# Editing a minibinder against a glutathione S-transferase family protein

The target was a glutathione S-transferase family protein from Alphaproteobacteria.

Target sequence: MLTLYSVPHSLYCAKTRILLRAKGLTWQEHTPADDPDGFASASPFGNLPAITRDDFALSDSEAIAEYIDEAFPAPPLLSADITARARMRERARFHDTRLEPAVRALFPLVTTPNPEAAAQAVAAIAKRLEQLVVLLTQPLPFGLGDCGFAPTFLWIDLLTQDTGQTLVWPAPVVAYRARLQEVPAVAAEMADYSRHAGEWVAEKQALRRA

Starting binder sequence: MAEELRELREKLPPKEFKQLLKKNFYKFQYKNGLYEYATEEQMRKQDMMRDILFSPEDRISKEQLERVLSFLFPR

Predicted starting complex, target first:
Amino acid sequence: MLTLYSVPHSLYCAKTRILLRAKGLTWQEHTPADDPDGFASASPFGNLPAITRDDFALSDSEAIAEYIDEAFPAPPLLSADITARARMRERARFHDTRLEPAVRALFPLVTTPNPEAAAQAVAAIAKRLEQLVVLLTQPLPFGLGDCGFAPTFLWIDLLTQDTGQTLVWPAPVVAYRARLQEVPAVAAEMADYSRHAGEWVAEKQALRRA
Amino acid sequence: MAEELRELREKLPPKEFKQLLKKNFYKFQYKNGLYEYATEEQMRKQDMMRDILFSPEDRISKEQLERVLSFLFPR
């Protein structure tokens, strides 16, 4: 039995659901409040996502992704070619360590607007998108390194719109985003996730009390 | 709310009451967006809550309860 601990709007939970969908897996899903002891055991640091499989528990979305790809090897989400596989992992690390952290700076600004901070965060995001163009010159099939980008791109739209900022997307990134939407696992997750993300923004805007 | 939890501490079995507090803790995190973003101060408070709520003892002391209630119902 595979269980995912998640909340609907979490970006890294969406990354993990895309991975699970791409593997053709079924799973049970719990929020932390639904199963406090199971969650605390699976996620000793309190972060999401976390999984359990029988007596095995694991947190960190990329560790989970690597585990799932090996535990359920068909279809593979990493290339058999050592160089392509390394590039897939490089793309995954860029998302988790460079792109998403830049986008994360905008989350608190939905509740507490700060135009100067928003402009600085959007400038940083623009720089990360240009850096992503460099990585996208490597033609790779869809895989483990791609699962976080569609949710993150959605948040860029929602958060730049909320903060009144404009962002010029590099053409190769626009093309990459369009290709991701053609992947059935991505399309399936984003159909539900876009609603959850929008609801989060609306809720935080209501708290603004401006 | 806080007063209701103080009363329930006295009425419920210790394990059941502690489980109720764990659920309230996670619901608070969800409601307040703490899975998306938390300040360093909020992270430290959450670590303190985890130390209380997931300790091996079944019973939450009155002092521990007041710390949990201060977290769940800040002024």
């Amino acid at each position: 039995m595979l269980t995912l601990y998640s909340v609907p709007h979490s970006l890294y939970c969406a990354k993990t659901r895309i991975l699970l969908r791409a593997k053709g897996l079924t799973w049970q899903e719990h929020t932390p409040a639904d199963d406090p002891d199971g969650f605390a055991s699976a996620s000793p640091f309190g972060n999401l996502p976390a999984i359990t499989r029988d007596d095995f528990a694991l947190s960190d979305s990329e560790a989970i992704a690597e585990y799932i790809d090996e535990a359920f090897p068909a279809p593979p989400l990493l290339s058999a070619d050592i160089t392509a596989r390394a590039r897939m992992r490089e793309r995954a690390r860029f998302h988790d360590t460079r792109l998403e952290p830049a986008v994360r700076a905008l989350f608190p600004l939905v509740t507490t607007p700060n135009p100067e901070a928003a402009a600085q965060a959007v400038a940083a995001i623009a720089k990360r998108l240009e850096q992503l163009v460099v990585l996208l010159t490597q033609p790779l099939p869809f895989g483990l390194g791609d699962c976080g980008f569609a949710p993150t791109f959605l948040w860029i739209d929602l958060l730049t719109q909320d903060t009144g900022q404009t962002l010029v997307w590099p053409a190769p990134v626009v093309a990459y985003r369009a290709r991701l939407q053609e992947v059935p696992a991505v399309a399936a997750e984003m159909a539900d996730y876009s609603r959850h993300a929008g609801e989060w923004v609306a809720e935080k805007q209501a708290l603004r009390r401006a | 709310m806080a007063e209701e939890l103080r009363e329930l501490r006295e009425k419920l079995p210790p394990k059941e009451f502690k489980q109720l507090l764990k659920k309230n803790f996670y619901k608070f995190q969800y409601k307040n967006g703490l899975y998306e973003y938390a300040t360093e101060e909020q992270m430290r408070k959450q670590d303190m809550m985890r130390d209380i709520l997931f300790s091996p003892e079944d019973r939450i002391s009155k002092e521990q309860l007041e710390r949990v209630l201060s977290f769940l119902f800040p002024r």

Every complex described here was modelled, and every binding outcome was computed from those models rather than measured.

## The binder's loop and its flanking helices

Round 1 made the binder edit G33D, which was predicted to be beneficial. The glycine, in the loop after the binder's second helix, had only grazed target K204. Aspartate formed a salt bridge with that lysine and also rested against target W200 and hydrogen-bonded to it. Nearby, binder Y37 gained contact with target F107, while binder E36 lost a hydrogen bond to target H9. The gain probably came from placing a carboxylate within reach of both a positive charge and a hydrogen-bond donor. G33D entered the working design.

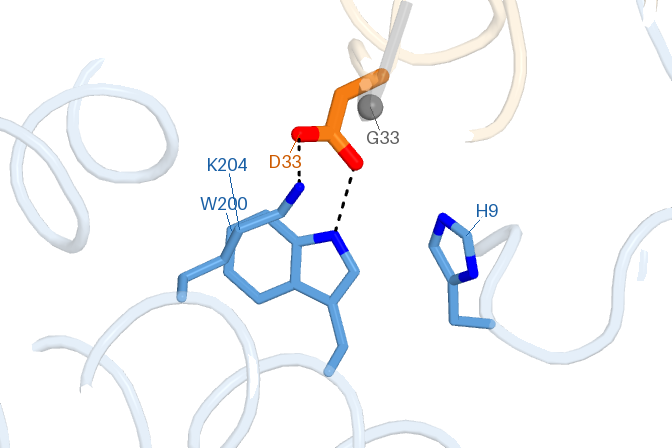
Binder edit G33D is shown with the old residue in gray, the new side chain in orange, and target H9, W200 and K204 in blue. The close-ups each come from a single predicted structure, whose polar contacts are dashed; the text follows the consensus of the predictions, so the two can differ.

In round 2, Y26M, E36T, R50L and F54Y together were predicted to be strongly deleterious. Binder Y26, on the second helix, had lain across target P32, A33, P36 and F39, and the backbone of loop residue E36 had hydrogen-bonded to target R104. On the binder's third helix, R50 had bonded to the backbone of target F45, and F54 had covered target A40. The variant could not be placed reliably on the target, so there were no new contacts to compare, and no single edit could be blamed. The set was discarded.

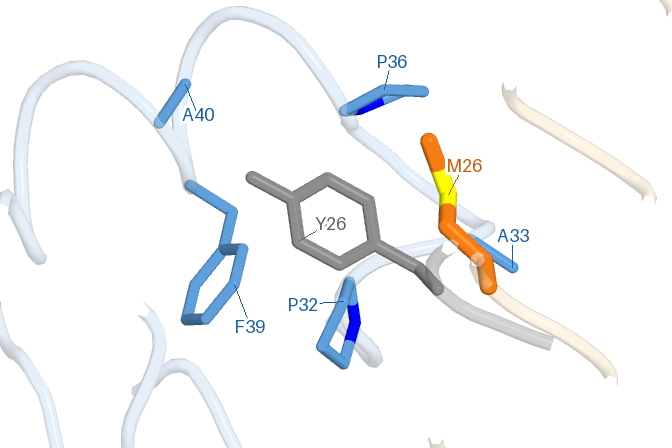
Binder edit Y26M is shown with target P32, A33, P36, F39 and A40.

## The target surface around P32 and P36

K23L, in round 3, was predicted to be deleterious and was not kept. Lysine on the binder's second helix had leaned on target P36. Leucine retained that contact and reached target A33 as well, while binder R50 settled against target G46. These added contacts did not explain the poorer result, although the lysine's positive charge may have been useful near an acidic stretch of the target.

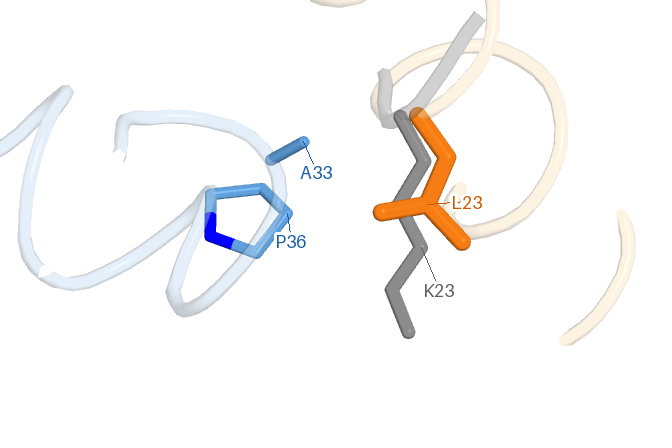
Binder edit K23L appears beside target A33 and P36.

Round 4 tried Y35R, and the predicted effect was deleterious. From the binder's loop, tyrosine had nestled among target V7, P32, F39 and L48. Arginine instead lay against target G46 and hydrogen-bonded to the backbone of target F45, and the binder shifted. Binder K23 and Y30 found new hydrogen bonds, but binder D33 lost its hold on target W200. A charged side chain was apparently a poor substitute for a ring in that nonpolar patch, and tyrosine stayed.

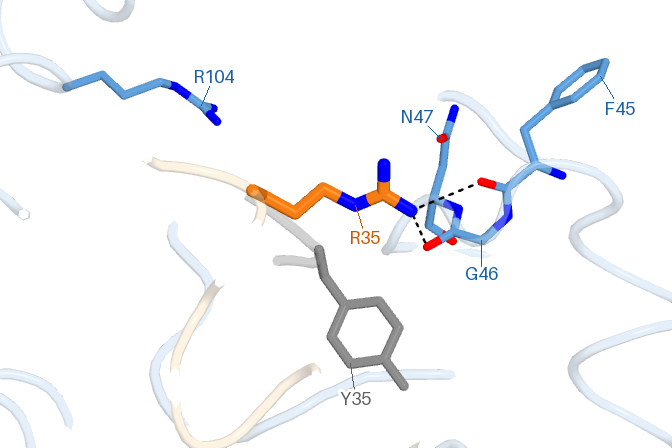
Binder edit Y35R is drawn with target F45, G46, N47 and R104, with the old binder superimposed on the new pose.

The edit in round 5, K22V, was also predicted to be deleterious. Binder K22, on the second helix, had rested on target P36 while forming a salt bridge with target D37. Valine, short and uncharged, lost the bridge and scarcely reached the proline. Lysine probably suited this spot because its hydrocarbon stem could cover a proline ring while its amine met a carboxylate. It remained in the working design.

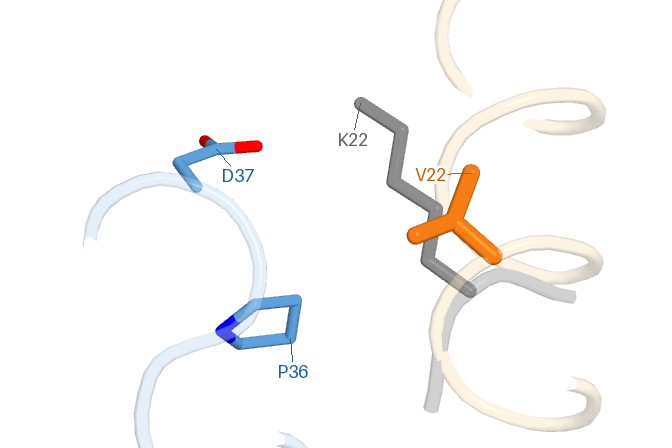
Binder edit K22V is shown next to target P36 and D37.

## The binder's aromatic face and its surroundings

Round 6 combined Y26F, Y30E, Y35F and Y37F, a set predicted to be beneficial. Binder F26 kept the tyrosine's seat on target P32, A33, P36 and F39, and binder F35 likewise stayed among target V7, P32, F39 and L48. On the second helix, E30 still touched target V7 but gave up the tyrosine's contact with target H9. In the loop, F37 retained target F107 and exchanged target P108 for R104. Binder F54 also gained contact with target P36.

The rings at binder positions 26 and 35 thus held their places without hydroxyl groups, which can be costly to bury against nonpolar surface. That was a plausible source of the gain, but none of these edits was tested alone. All four joined G33D in the working design.

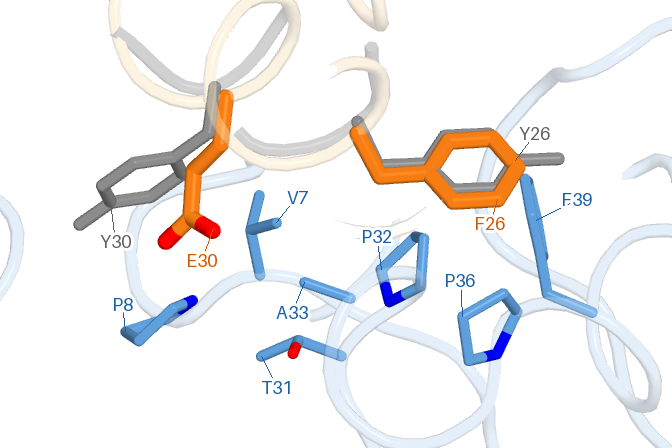
Binder edits Y26F and Y30E are shown with target V7, P8, T31, P32, A33, P36 and F39.

For F35M, in round 7, the prediction was deleterious. Methionine still met target P32, F39 and L48, but lost the ring's contact with target V7. Elsewhere in the binder's loop, D33 gained a hydrogen bond to target H9 and E36 touched target S10, evidently without making up the difference. A flexible chain probably filled the patch less well than a broad, rigid ring, and F35 was retained.

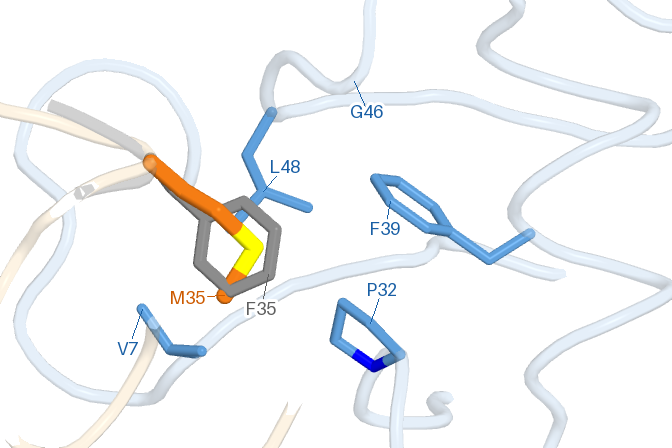
Binder edit F35M appears among target V7, P32, F39, G46 and L48.

Round 8 brought K23E, F26S, F37V and F54L, which were predicted to be strongly deleterious and were dropped. The modelling gave no dependable arrangement of the two chains. The edits had removed the binder rings that covered the target's P32 to F39 stretch, its R104 and F107, and its A40, and had reversed a charge beside target P36. Lost nonpolar packing was a likely cause, perhaps compounded by repulsion from target D37, though the contributions could not be separated.

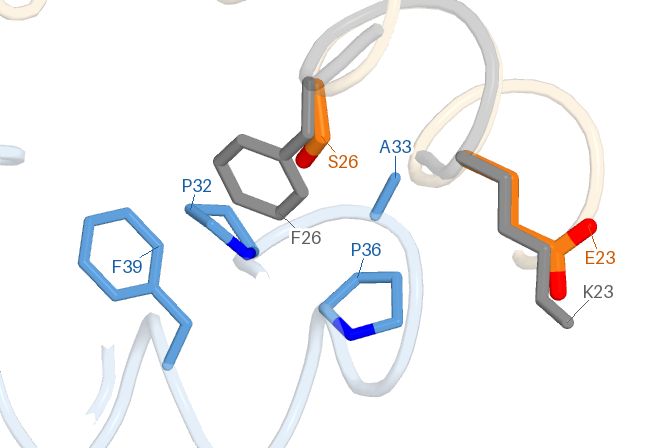
Binder edits F26S and K23E are drawn with target P32, A33, P36 and F39.

N24E was predicted to be neutral in round 9. Neither asparagine nor glutamate made a lasting contact with the target from this position on the binder's second helix, which fitted the outcome. Binder D33 picked up a hydrogen bond to target H9, and binder K27 lost contact with target A33. The working design kept N24.

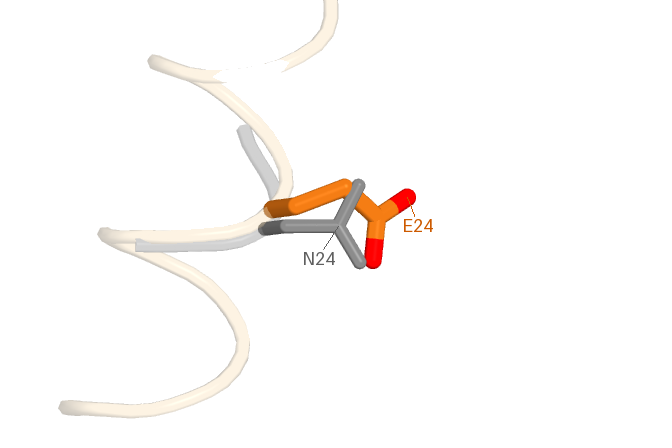
Binder edit N24E is shown with no target residue close enough to be drawn.

## The charged residues bordering the rings

In round 10, the combination of K22Y, K27N, D33G and F37Y was predicted to be strongly deleterious. It removed the binder side chains that had formed salt bridges with target D37 and K204, along with the lysine resting on target A33, and restored a hydroxyl to the ring beside target R104 and F107. No trustworthy complex emerged. Rounds 1 and 5 suggested that losing binder D33 and K22 contributed, without clearing the other edits. None was carried forward.

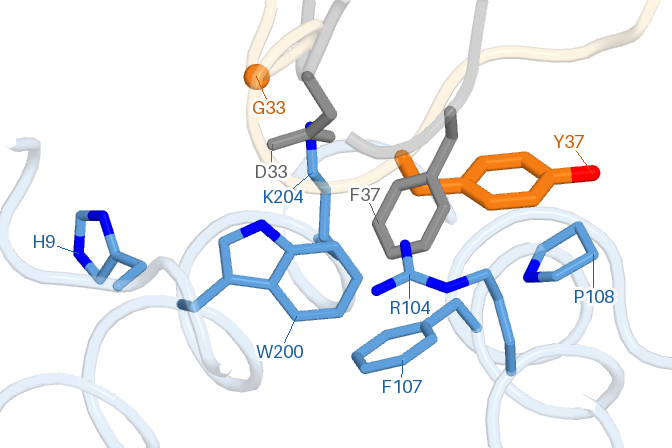
Binder edits F37Y and D33G are shown with target H9, R104, F107, P108, W200 and K204.

Round 11 tested K23Q, E30R, R50D and F54Y, again with a strongly deleterious prediction. In the working design, binder K23 touched target P36, binder E30 touched target V7, and binder F54 lay on target P36 and A40. Binder R50 only brushed target P44, F45 and G46. The two charge reversals may have upset the electrostatic match, but the variant's position on the target was too uncertain to show this. The working design stood.

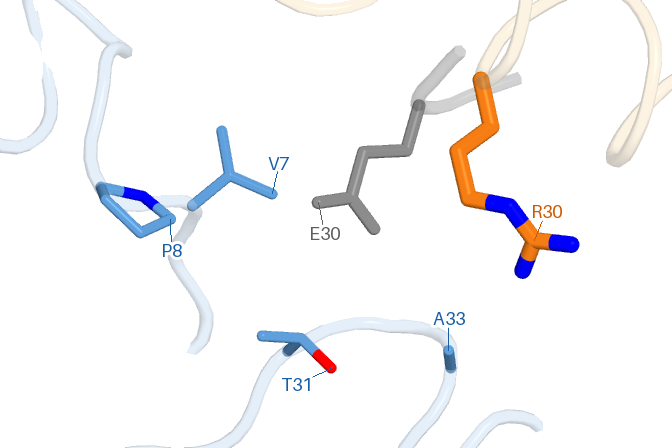
Binder edit E30R appears with target V7, P8, T31 and A33.

K22N, F26W, E36S and R50M, made together in round 12, were predicted to be strongly deleterious and were set aside. Here too the binder found no well-defined placement, leaving only the old contacts as a guide. Asparagine could not reproduce the salt bridge to target D37, and tryptophan may have been too bulky for the site between target P32 and P36. Binder E36 had bonded through its backbone and binder R50 had made only glancing contact, so their roles were harder to judge.

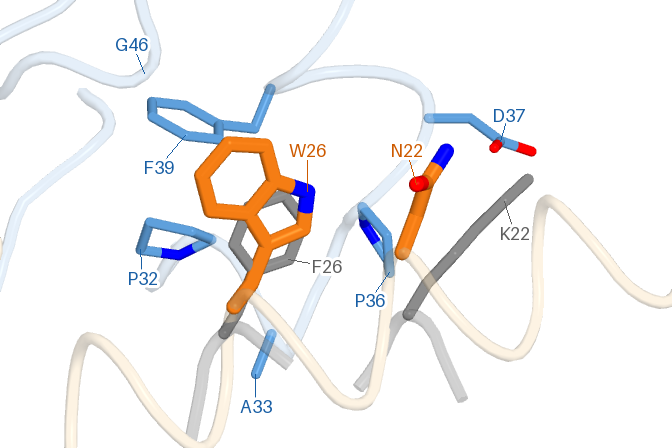
Binder edits F26W and K22N are drawn with target P32, A33, P36, D37, F39 and G46.

Round 13 made K31R, which was predicted to be neutral. Both residues, near the end of the binder's second helix, hydrogen-bonded to target K204 through the backbone. An exchange that preserved the charge and this main-chain bond presumably changed little for the target. Lysine was kept.

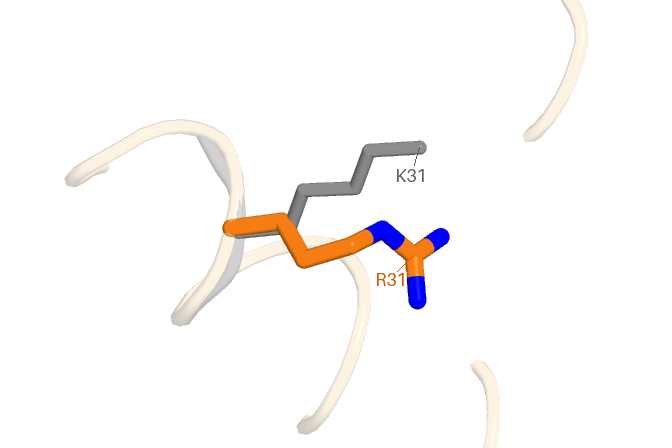
Binder edit K31R is shown alone, as no target residue lay near enough to be drawn.

## The helix and loop over target V7, H9 and P32

The edits of round 14, F26Y, D33G, L34F and F35Y, were predicted to be strongly deleterious. Binder Y26 met the same target residues as the phenylalanine, and binder position 34 had no stable contact before or after. Glycine at 33 lost the interactions with target W200 and the salt bridge to target K204. Binder Y35 held target V7 and L48 but came away from P32 and F39.

Binder E36 gained packing and a hydrogen bond with target H9, and binder F37 reached target P108, without rescuing the design. A less well seated loop seemed the likeliest explanation. Since tyrosine at 35 had covered the whole patch in an earlier working design, its poorer fit here probably depended on the surrounding sequence. The set was rejected.

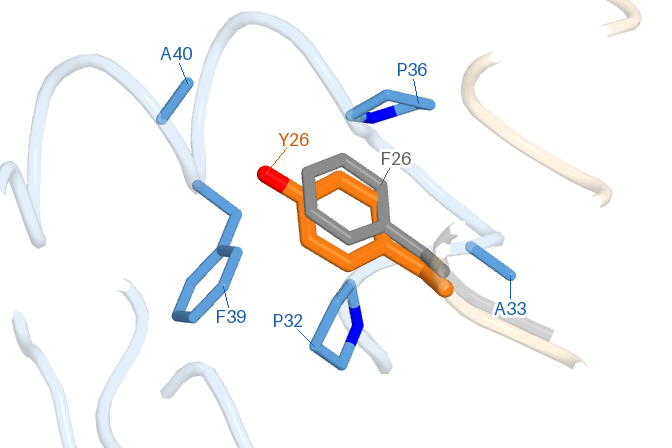
Binder edit F26Y is shown against target P32, A33, P36, F39 and A40.

Round 15 grouped F26Y, K27L, E30N and F54L, and was predicted to be deleterious. The new binder residues at 26, 27 and 30 all kept their predecessors' partners. Binder L54 still touched target A40 but no longer reached target P36, and binder K23 also lost that proline. Thinner coverage of target P36 could have accounted for the result, as could the restored hydroxyl or the removed charges. The working design was unchanged.

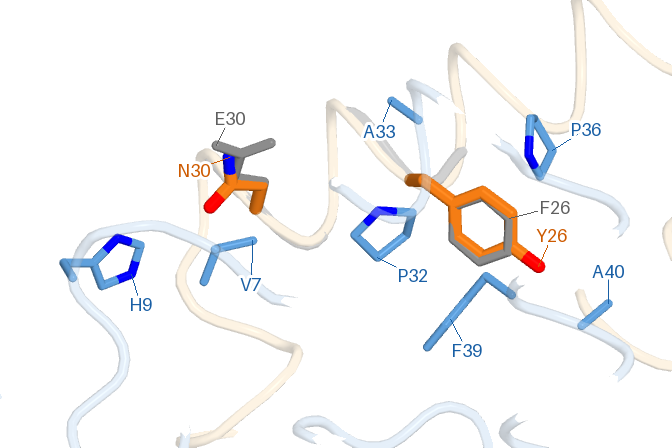
Binder edits F26Y and E30N appear with target V7, H9, P32, A33, P36, F39 and A40.

For round 16, the edits were K22Y, K31A, E36S and F54W, and the predicted effect was strongly deleterious. Binder Y22 lay on target A40, abandoning target P36 and the salt bridge to D37, and binder A31 no longer made the backbone bond to target K204. Binder K27, E30 and F37 lost their packing against target A33, V7 and R104, respectively.

New hydrogen bonds did form. Binder S36 kept its backbone bond to target R104 and added bonds to target H9 and the S10 backbone. Binder W54 bonded to the backbone of target A40 while leaving target P36, and binder E30 bonded to target T31 and the A33 backbone. Such surface bonds compete with water, which may be why they did not repay the lost packing and salt bridge. These edits were not adopted.

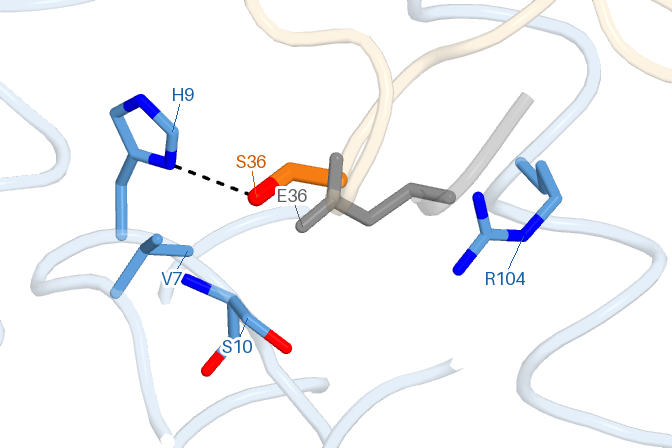
Binder edit E36S is drawn with target V7, H9, S10 and R104.

F35L, in round 17, was predicted to be deleterious. Like methionine, leucine kept target P32, F39 and L48 but missed target V7, while binder E36 gained a hydrogen bond to target H9. Hydrophobicity alone therefore seemed insufficient at binder position 35, where only the aromatic residues had spanned the patch out to target V7. Phenylalanine stayed.

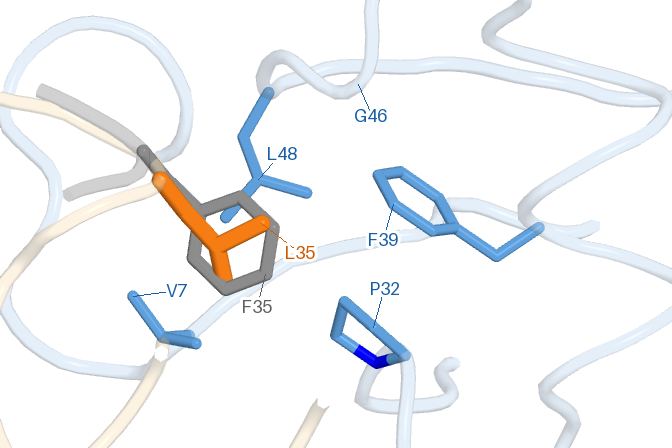
Binder edit F35L is shown among target V7, P32, F39, G46 and L48.

## The interface as a whole

The best design was the one from round 6, carrying Y26F, Y30E, G33D, Y35F and Y37F. It was predicted to be far better than the starting binder, and its interface was modelled with confidence.

Final binder sequence: MAEELRELREKLPPKEFKQLLKKNFFKFQEKNDLFEFATEEQMRKQDMMRDILFSPEDRISKEQLERVLSFLFPR

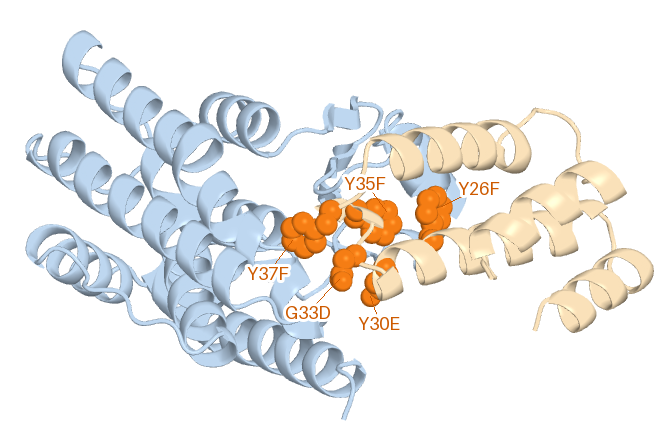
The final complex is shown with the target in pale blue, the binder in pale orange, and the side chains that differ from the start as orange spheres.

The predictions favored aromatic rings on the target's nonpolar surface: binder F26 on target P32, A33, P36 and F39, and binder F35 on target V7, P32, F39 and L48. These were flanked by binder F37 on target R104 and F107, and binder F54 on target P36 and A40. The case for a ring was clearest at position 35, where arginine, methionine and leucine were each deleterious alone. Support for the other rings, and for phenylalanine over tyrosine, came only from grouped edits, as did that for binder E30.

Around this core, the predictions favored complementary charges, with lysine at binder position 22 facing target D37 and aspartate at binder position 33 facing target K204 and W200. They also preferred lysine to leucine at binder position 23, while tolerating N24E and K31R. They argued against shrinking the rings, giving up either salt bridge, or trading the existing packing for extra surface hydrogen bonds.